Side-chain variants of a minibinder against a Flavobacterium YceI-like protein

The starting design was a 70-residue minibinder with three helices, modelled against a lipid/polyisoprenoid-binding YceI-like domain-containing protein from Flavobacterium.

Target sequence: MRVFSLIFMITVALFSTPKDYLLVSTKQFIVRGTTSIGGFECNYDMNAKDTLYFNKAQKLNKISHSIPVKKFGCGNFILNHDFRKTLKEKEFPQIEIELSNFKNHNNQYSCDLILKLVGKQRVYKNLPLKINQNRLHGNIILNFSDFELTPPKKMGGAIKVGEEIELFINLYTQ

Starting binder sequence: GALTPEERERMEAGQAELLALHRRSKNPENKKAARNLLLAMDPDDPDDSEAFIAAAFAELDRLIRALRAE

In silico complex, binder last:
Amino acid sequence: MRVFSLIFMITVALFSTPKDYLLVSTKQFIVRGTTSIGGFECNYDMNAKDTLYFNKAQKLNKISHSIPVKKFGCGNFILNHDFRKTLKEKEFPQIEIELSNFKNHNNQYSCDLILKLVGKQRVYKNLPLKINQNRLHGNIILNFSDFELTPPKKMGGAIKVGEEIELFINLYTQ
Amino acid sequence: GALTPEERERMEAGQAELLALHRRSKNPENKKAARNLLLAMDPDDPDDSEAFIAAAFAELDRLIRALRAE
């Protein structure tokens, strides 16, 4: 009994010791959409290091970046061009992403997200995050209408572009 | 610049053919490239440069040829 209890306590401590911080080395932002002829994906990677402290004051657990719209890659130069036009890059050259209020409660992770896109701001509180060996990640559903946009019309409506767009956020850890 | 009426007709015809070919394609890379081009092309954008328009036509012709040869 007591030997088993000690082994259990040590094992639980080794595998479930909560981390109070993570080191982030690479950040990836992926925009995914759907259409009647298949999905599309645009992404941006950055190597900007941060230390994330969980369950701390906001000043100590915030990631904030201004990302040039033109730096997103969508798989070919023509689709990159369309992405910039859809997001009105000439008027709004940067996407602003702020992640804050990182929490860890019994290996249930979350944060708050502030997203500025096309001159509009949206706040997403308590965004669920998942952690894998080297990655803390989450996703949100955006609608074109959330930013006063309409899904672009393609080939006079022969191709339907979905109203929903998914933003994936990947924080790669050490 | 804006497309001429002839260029517009050519682009719209090419888009329609590429869409039909895309639906029948069994090559995953060709199918993906065709989808991406169909999603990106906008024949009504007057702000596109002549160089961009020429590159878009070249890519359209290339993909139609590739998908026809499947």

Helix 2 of the binder lay at the centre of the interface. Its Arg35, Leu38 and Leu39 gathered around the target loop bearing Ile37, with hydrogen bonds from Arg35 to the backbone of target Gly39 and from the Leu39 backbone to target Lys154. Binder Asn36, Leu37 and Ala40 faced Ile78 and Leu79 on a target helix.

On one side, helix 1 set Gln15 and Leu19 against target Met155, and His22 against target Ile37. On the other, Phe52, Ala55 and Glu59 of helix 3 covered a target patch formed by Phe77, Ile78 and His81. A binder loop supplied Asp45 and Asp48, which formed salt bridges with target Lys85.

All structures and effects on binding described here were computed, not measured.

1. The first variant combined A40T in helix 2 with A55Y in helix 3, and it came out about level with the starting design in the prediction. Thr40 kept alanine's contact with target Ile78, added a hydrogen bond to that residue's backbone, and touched Asp82 in place of Leu79. Tyr55 reached beyond target Phe77 to Ile78. Nearby contacts shifted, with binder Leu37 leaving target Ile78, so gains and losses may have cancelled. The starting design remained the current lead.

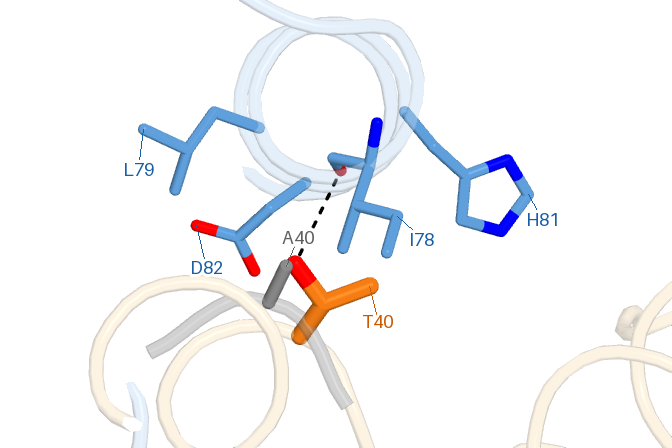
The A40T mutation, with the old side chain in gray, the new one in orange, and target Ile78, Leu79, His81 and Asp82 in blue. Here and below, any dashes link polar atoms that lie close in one sampled model; a bond that most other predictions lack is treated as absent in the text.

2. L39F, in helix 2, left predicted binding essentially unchanged. The aromatic ring retained contact with target Thr35 and Phe40, gave up Ile37, and reached Leu79, Lys154 and Val161, while the backbone hydrogen bond to Lys154 survived. The site apparently had room for a larger hydrophobic group without rewarding it, and the mutation was not kept.

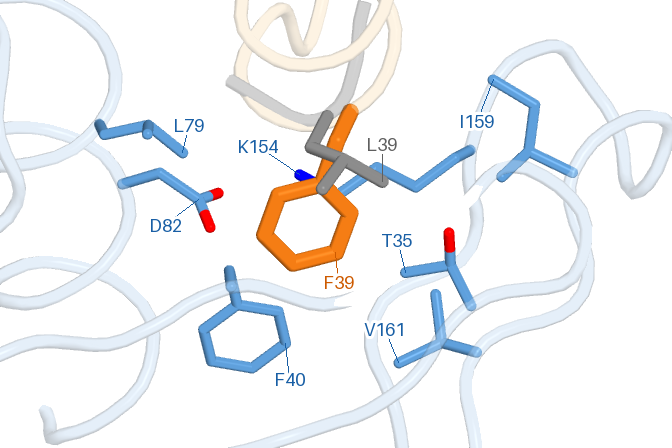
L39F among target Thr35, Phe40, Leu79, Lys154 and Val161.

3. Pairing L19V in helix 1 with A40F in helix 2 gave neither a predicted gain nor a loss. The shorter Val19 no longer rested on target Met155, and Phe40, despite its size, lay against target Ile78 alone. Binder His22 also lost its contact with target Ile37. The contacts did not explain why this thinner packing was tolerated, and the current lead stayed as it was.

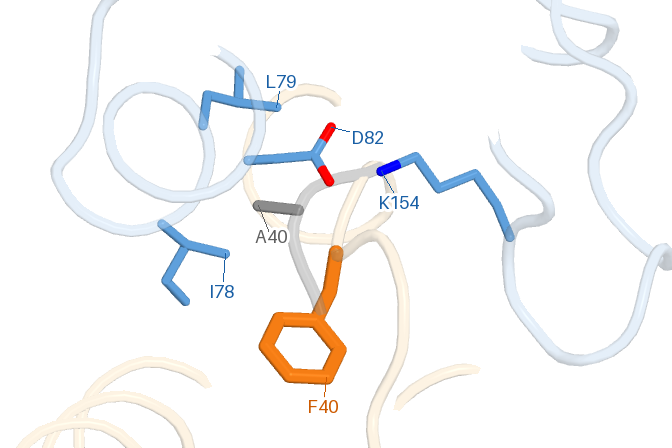
A40F beside target Ile78, Leu79, Asp82 and Lys154.

4. N36R and L39V, both in helix 2, were together predicted to strengthen binding greatly. Where Asn36 had touched only target Leu79, Arg36 also extended along Gly75 and Asn76. Arginine's long chain can lie against a nonpolar residue while carrying its charged tip toward a polar loop, which may have suited this spot. Val39 preserved leucine's contacts with target Thr35, Ile37 and Phe40, along with the backbone hydrogen bond. Because the mutations arrived together, neither could take sole credit. Both were carried forward in the current lead.

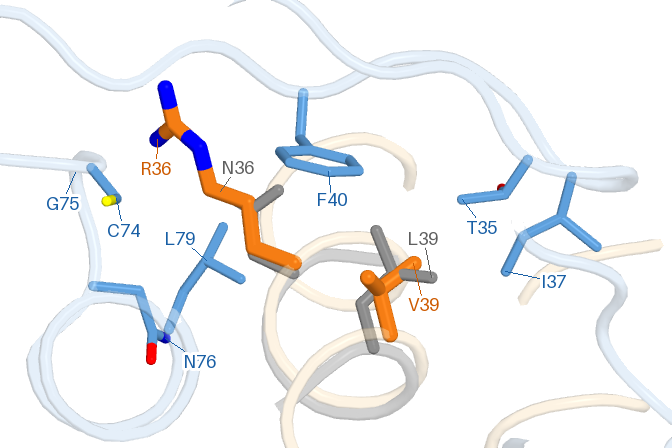
L39V and N36R with target Thr35, Ile37, Phe40, Gly75, Asn76 and Leu79.

5. The R36V variant was expected to be a weaker binder than the current lead. Valine still met target Asn76 and Leu79 but fell short of Gly75, and binder Val39 slipped away from target Ile37. A short, branched side chain probably could not replace arginine's reach or polar end. This suggested that Arg36 contributed to the earlier gain, although it left the role of Val39 open. Arginine was retained.

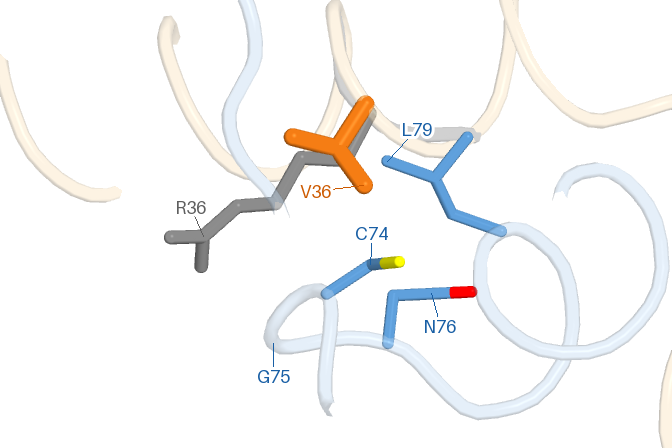
R36V next to target Cys74, Gly75, Asn76 and Leu79.

6. A55L, in helix 3, came out behind in the prediction. Leucine leaned on target Phe77 just as alanine had, finding no new partner, while the neighbouring binder Ala56 lost touch with target Ile78. Leucine may have nudged the helix out of its close fit. Size alone was an unlikely explanation, since tyrosine had been tolerated here alongside A40T. Ala55 stayed.

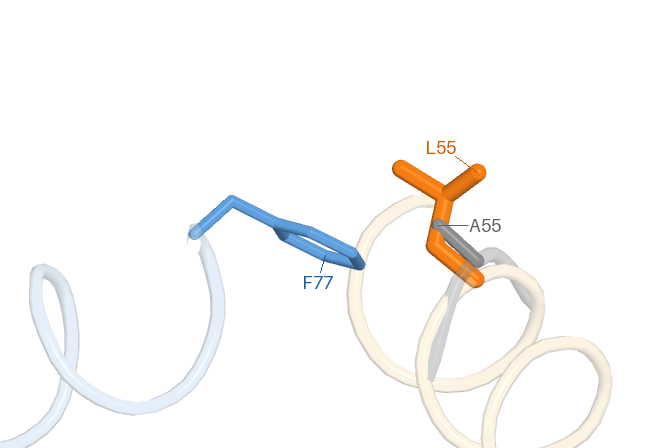
A55L facing target Phe77.

7. D48Y, in the loop between helices 2 and 3, brought a large predicted gain. Asp48 had made a hydrogen bond to target His81 and a salt bridge to Lys85, and tyrosine exchanged these for packing against His81. The binder's other loop aspartates took up polar roles: Asp42 paired with target Lys85, Asp47 paired with target Lys90, and Asp45 hydrogen-bonded to His81. The benefit plausibly came from adding an aromatic contact while neighbours covered the charges, despite some packing lost elsewhere. This variant became the current lead.

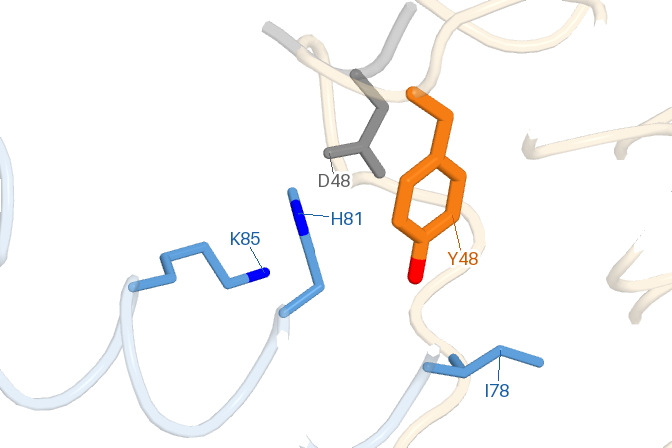
D48Y alongside target Ile78, His81 and Lys85.

8. A16R in helix 1 and F52P in helix 3 were jointly predicted to destabilize the complex severely. Position 16 only grazed target Met155 with either side chain. Phe52 had spanned target Phe77, Ile78 and His81, whereas proline reached only Phe77, and binder Met41 also lost target Ile78. Proline removes the aromatic surface and lacks the backbone amide hydrogen used in helical bonding, making F52P the likelier cause, though it was not tested alone. Both mutations were dropped.

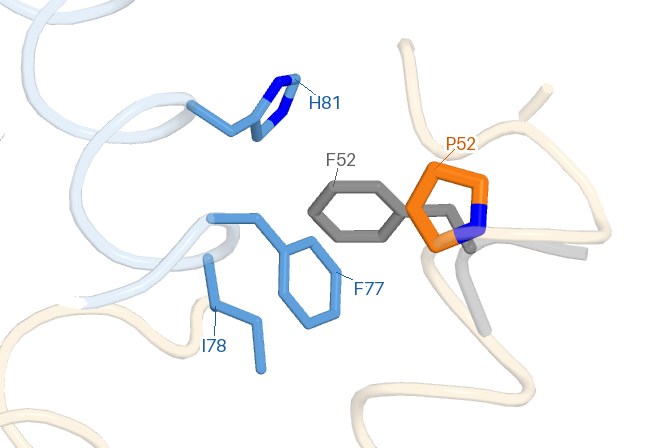
F52P opposite target Phe77, Ile78 and His81.

9. The loop mutation D42L was predicted to weaken binding. It removed the salt bridge from position 42 to target Lys85, and the leucine settled on target Ile78 as binder Met41 lost its contact there. The variant thus seemed to surrender a charge pair merely to exchange one hydrophobic contact for another. Asp42 was kept.

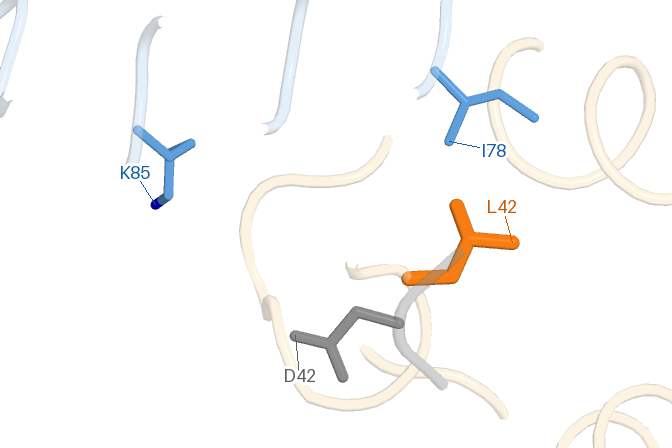
D42L with target Ile78 and Lys85.

10. With Y48F, the result was a predicted loss. Phenylalanine still lay against target His81, and some packing even returned elsewhere, so the contacts offered no clear explanation. The two side chains differ only by tyrosine's hydroxyl, which may have suited the polar surroundings, although no hydrogen bond from it was identified. The current lead kept Tyr48.

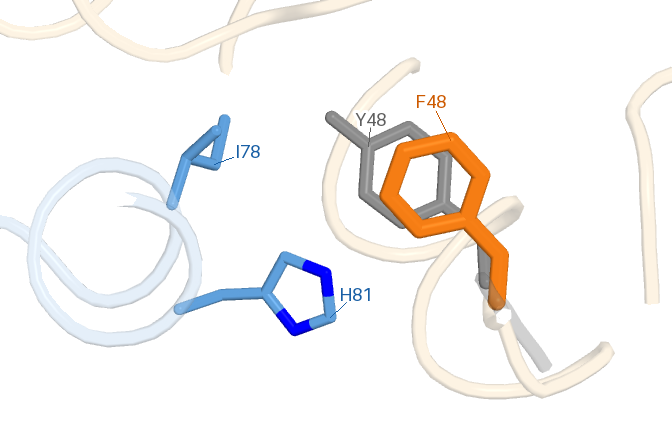
Y48F near target Ile78 and His81.

11. A56K, in helix 3, came out far behind the current lead in the prediction. Lysine touched target Ile78 as alanine had, and binder Glu59 gained a contact with that residue while Met41 lost one. A long, charged side chain probably fitted poorly against this hydrophobic surface, where it could crowd its neighbours and lose access to water. Alanine remained at position 56.

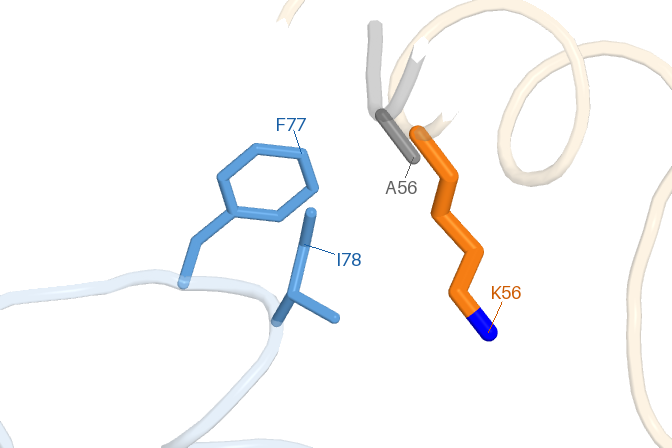
A56K against target Phe77 and Ile78.

12. A40G, in helix 2, was predicted to stabilize the complex. Alanine had rested on target Ile78 and Leu79, whereas glycine only brushed these residues, Asp82 and Lys154. New contacts appeared elsewhere: binder Val39 met target Leu79, Arg36 regained target Asn76, and Glu59 regained target Phe77. Removing the methyl group may have let the surrounding residues settle more closely, despite glycine's usual cost to a helix. This was not a simple trend with size, since threonine and phenylalanine had been tolerated in paired variants. Gly40 joined the current lead.

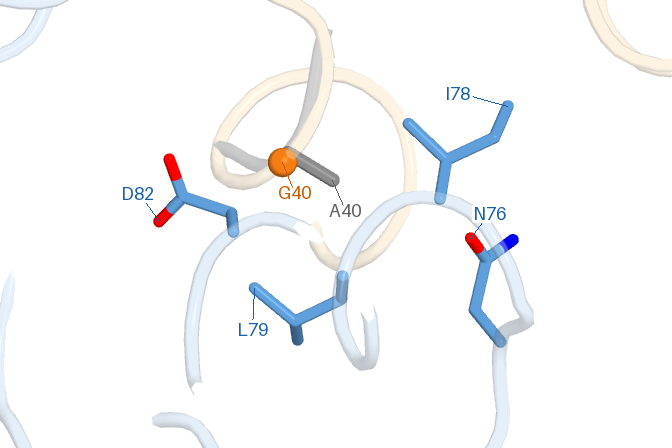
A40G amid target Asn76, Ile78, Leu79 and Asp82.

13. A55D made no appreciable difference to predicted binding. Aspartate kept the helix 3 contact with target Phe77, and the surrounding contacts held. Tolerance of a charge suggested that position 55 was partly exposed to solvent, so the earlier result with leucine may have reflected that side chain's particular shape. The mutation was not adopted.

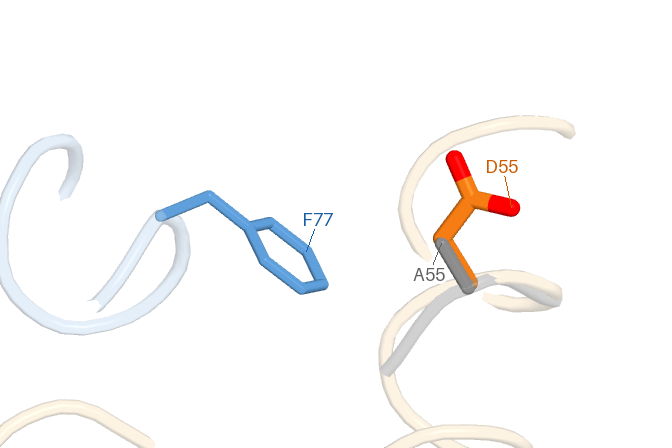
A55D beside target Phe77.

14. A variant carrying A16R and H22F, both in helix 1, was expected to bind about as well as the current lead. Arg16 again only skimmed target Met155, and Phe22 took over histidine's contact with target Ile37, suggesting that either ring could serve. Binder Arg35 moved its hydrogen bond from the backbone of target Gly39 to that of Ile37. Neither mutation was kept, but the tolerance of A16R here supported the inference that proline had driven the predicted loss in variant 8.

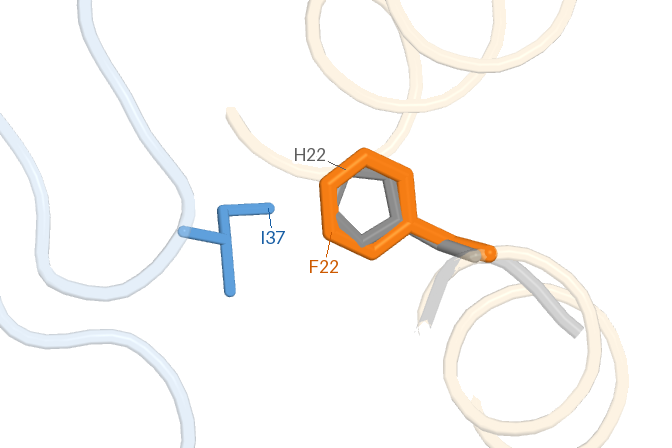
H22F next to target Ile37.

15. The loop mutation D47N was roughly neutral in the prediction. Asparagine resembles aspartate in shape but has no charge, and the salt bridge to target Lys90 gave way to glancing contacts with His81 and Lys90. That bridge probably contributed little, as is common for charge pairs exposed to water. The current lead was unchanged.

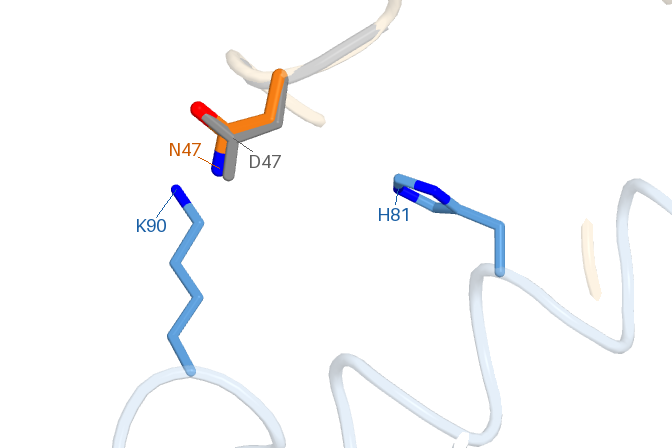
D47N with target His81 and Lys90.

The best design overall was variant 12, which carried N36R, L39V, A40G and D48Y. It was expected to be a much stronger binder than the starting design, and its interface was modelled with confidence.

Final binder sequence: GALTPEERERMEAGQAELLALHRRSKNPENKKAARRLLVGMDPDDPDYSEAFIAAAFAELDRLIRALRAE

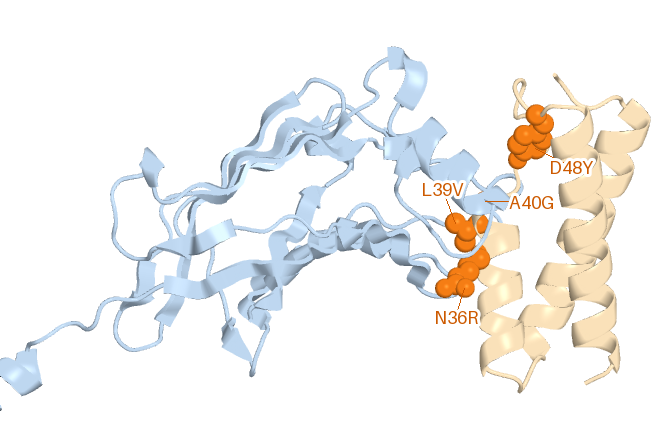
The whole final complex, with the target in pale blue, the binder in pale orange, and the side chains that differ from the start as orange spheres.

The predictions favored a binder whose helix 2 fitted closely against the target's Ile37 loop and the helix bearing Ile78 and Leu79. The preferred combination was a long, polar-tipped arginine at position 36, a compact hydrophobic valine at 39 and glycine at 40. Hydrogen bonds accompanied this packing in the final model, from binder Arg35 and Arg36 to the backbones of target Gly39 and Cys74, and from the Val39 backbone to target Lys154. Helix 1 appeared more forgiving.

Along the target helix, the predictions favored aromatic side chains at binder positions 48 and 52: tyrosine against target His81, and phenylalanine across target Phe77, Ile78 and His81. They also favored a small alanine at 56 and an acidic residue at 42, which joined binder Asp45 in pairing with target Lys85. The charge at 47 seemed dispensable. The changes to avoid were valine at 36, leucine at 42 or 55, loss of the hydroxyl at 48 and, above all, lysine at 56 and probably proline at 52.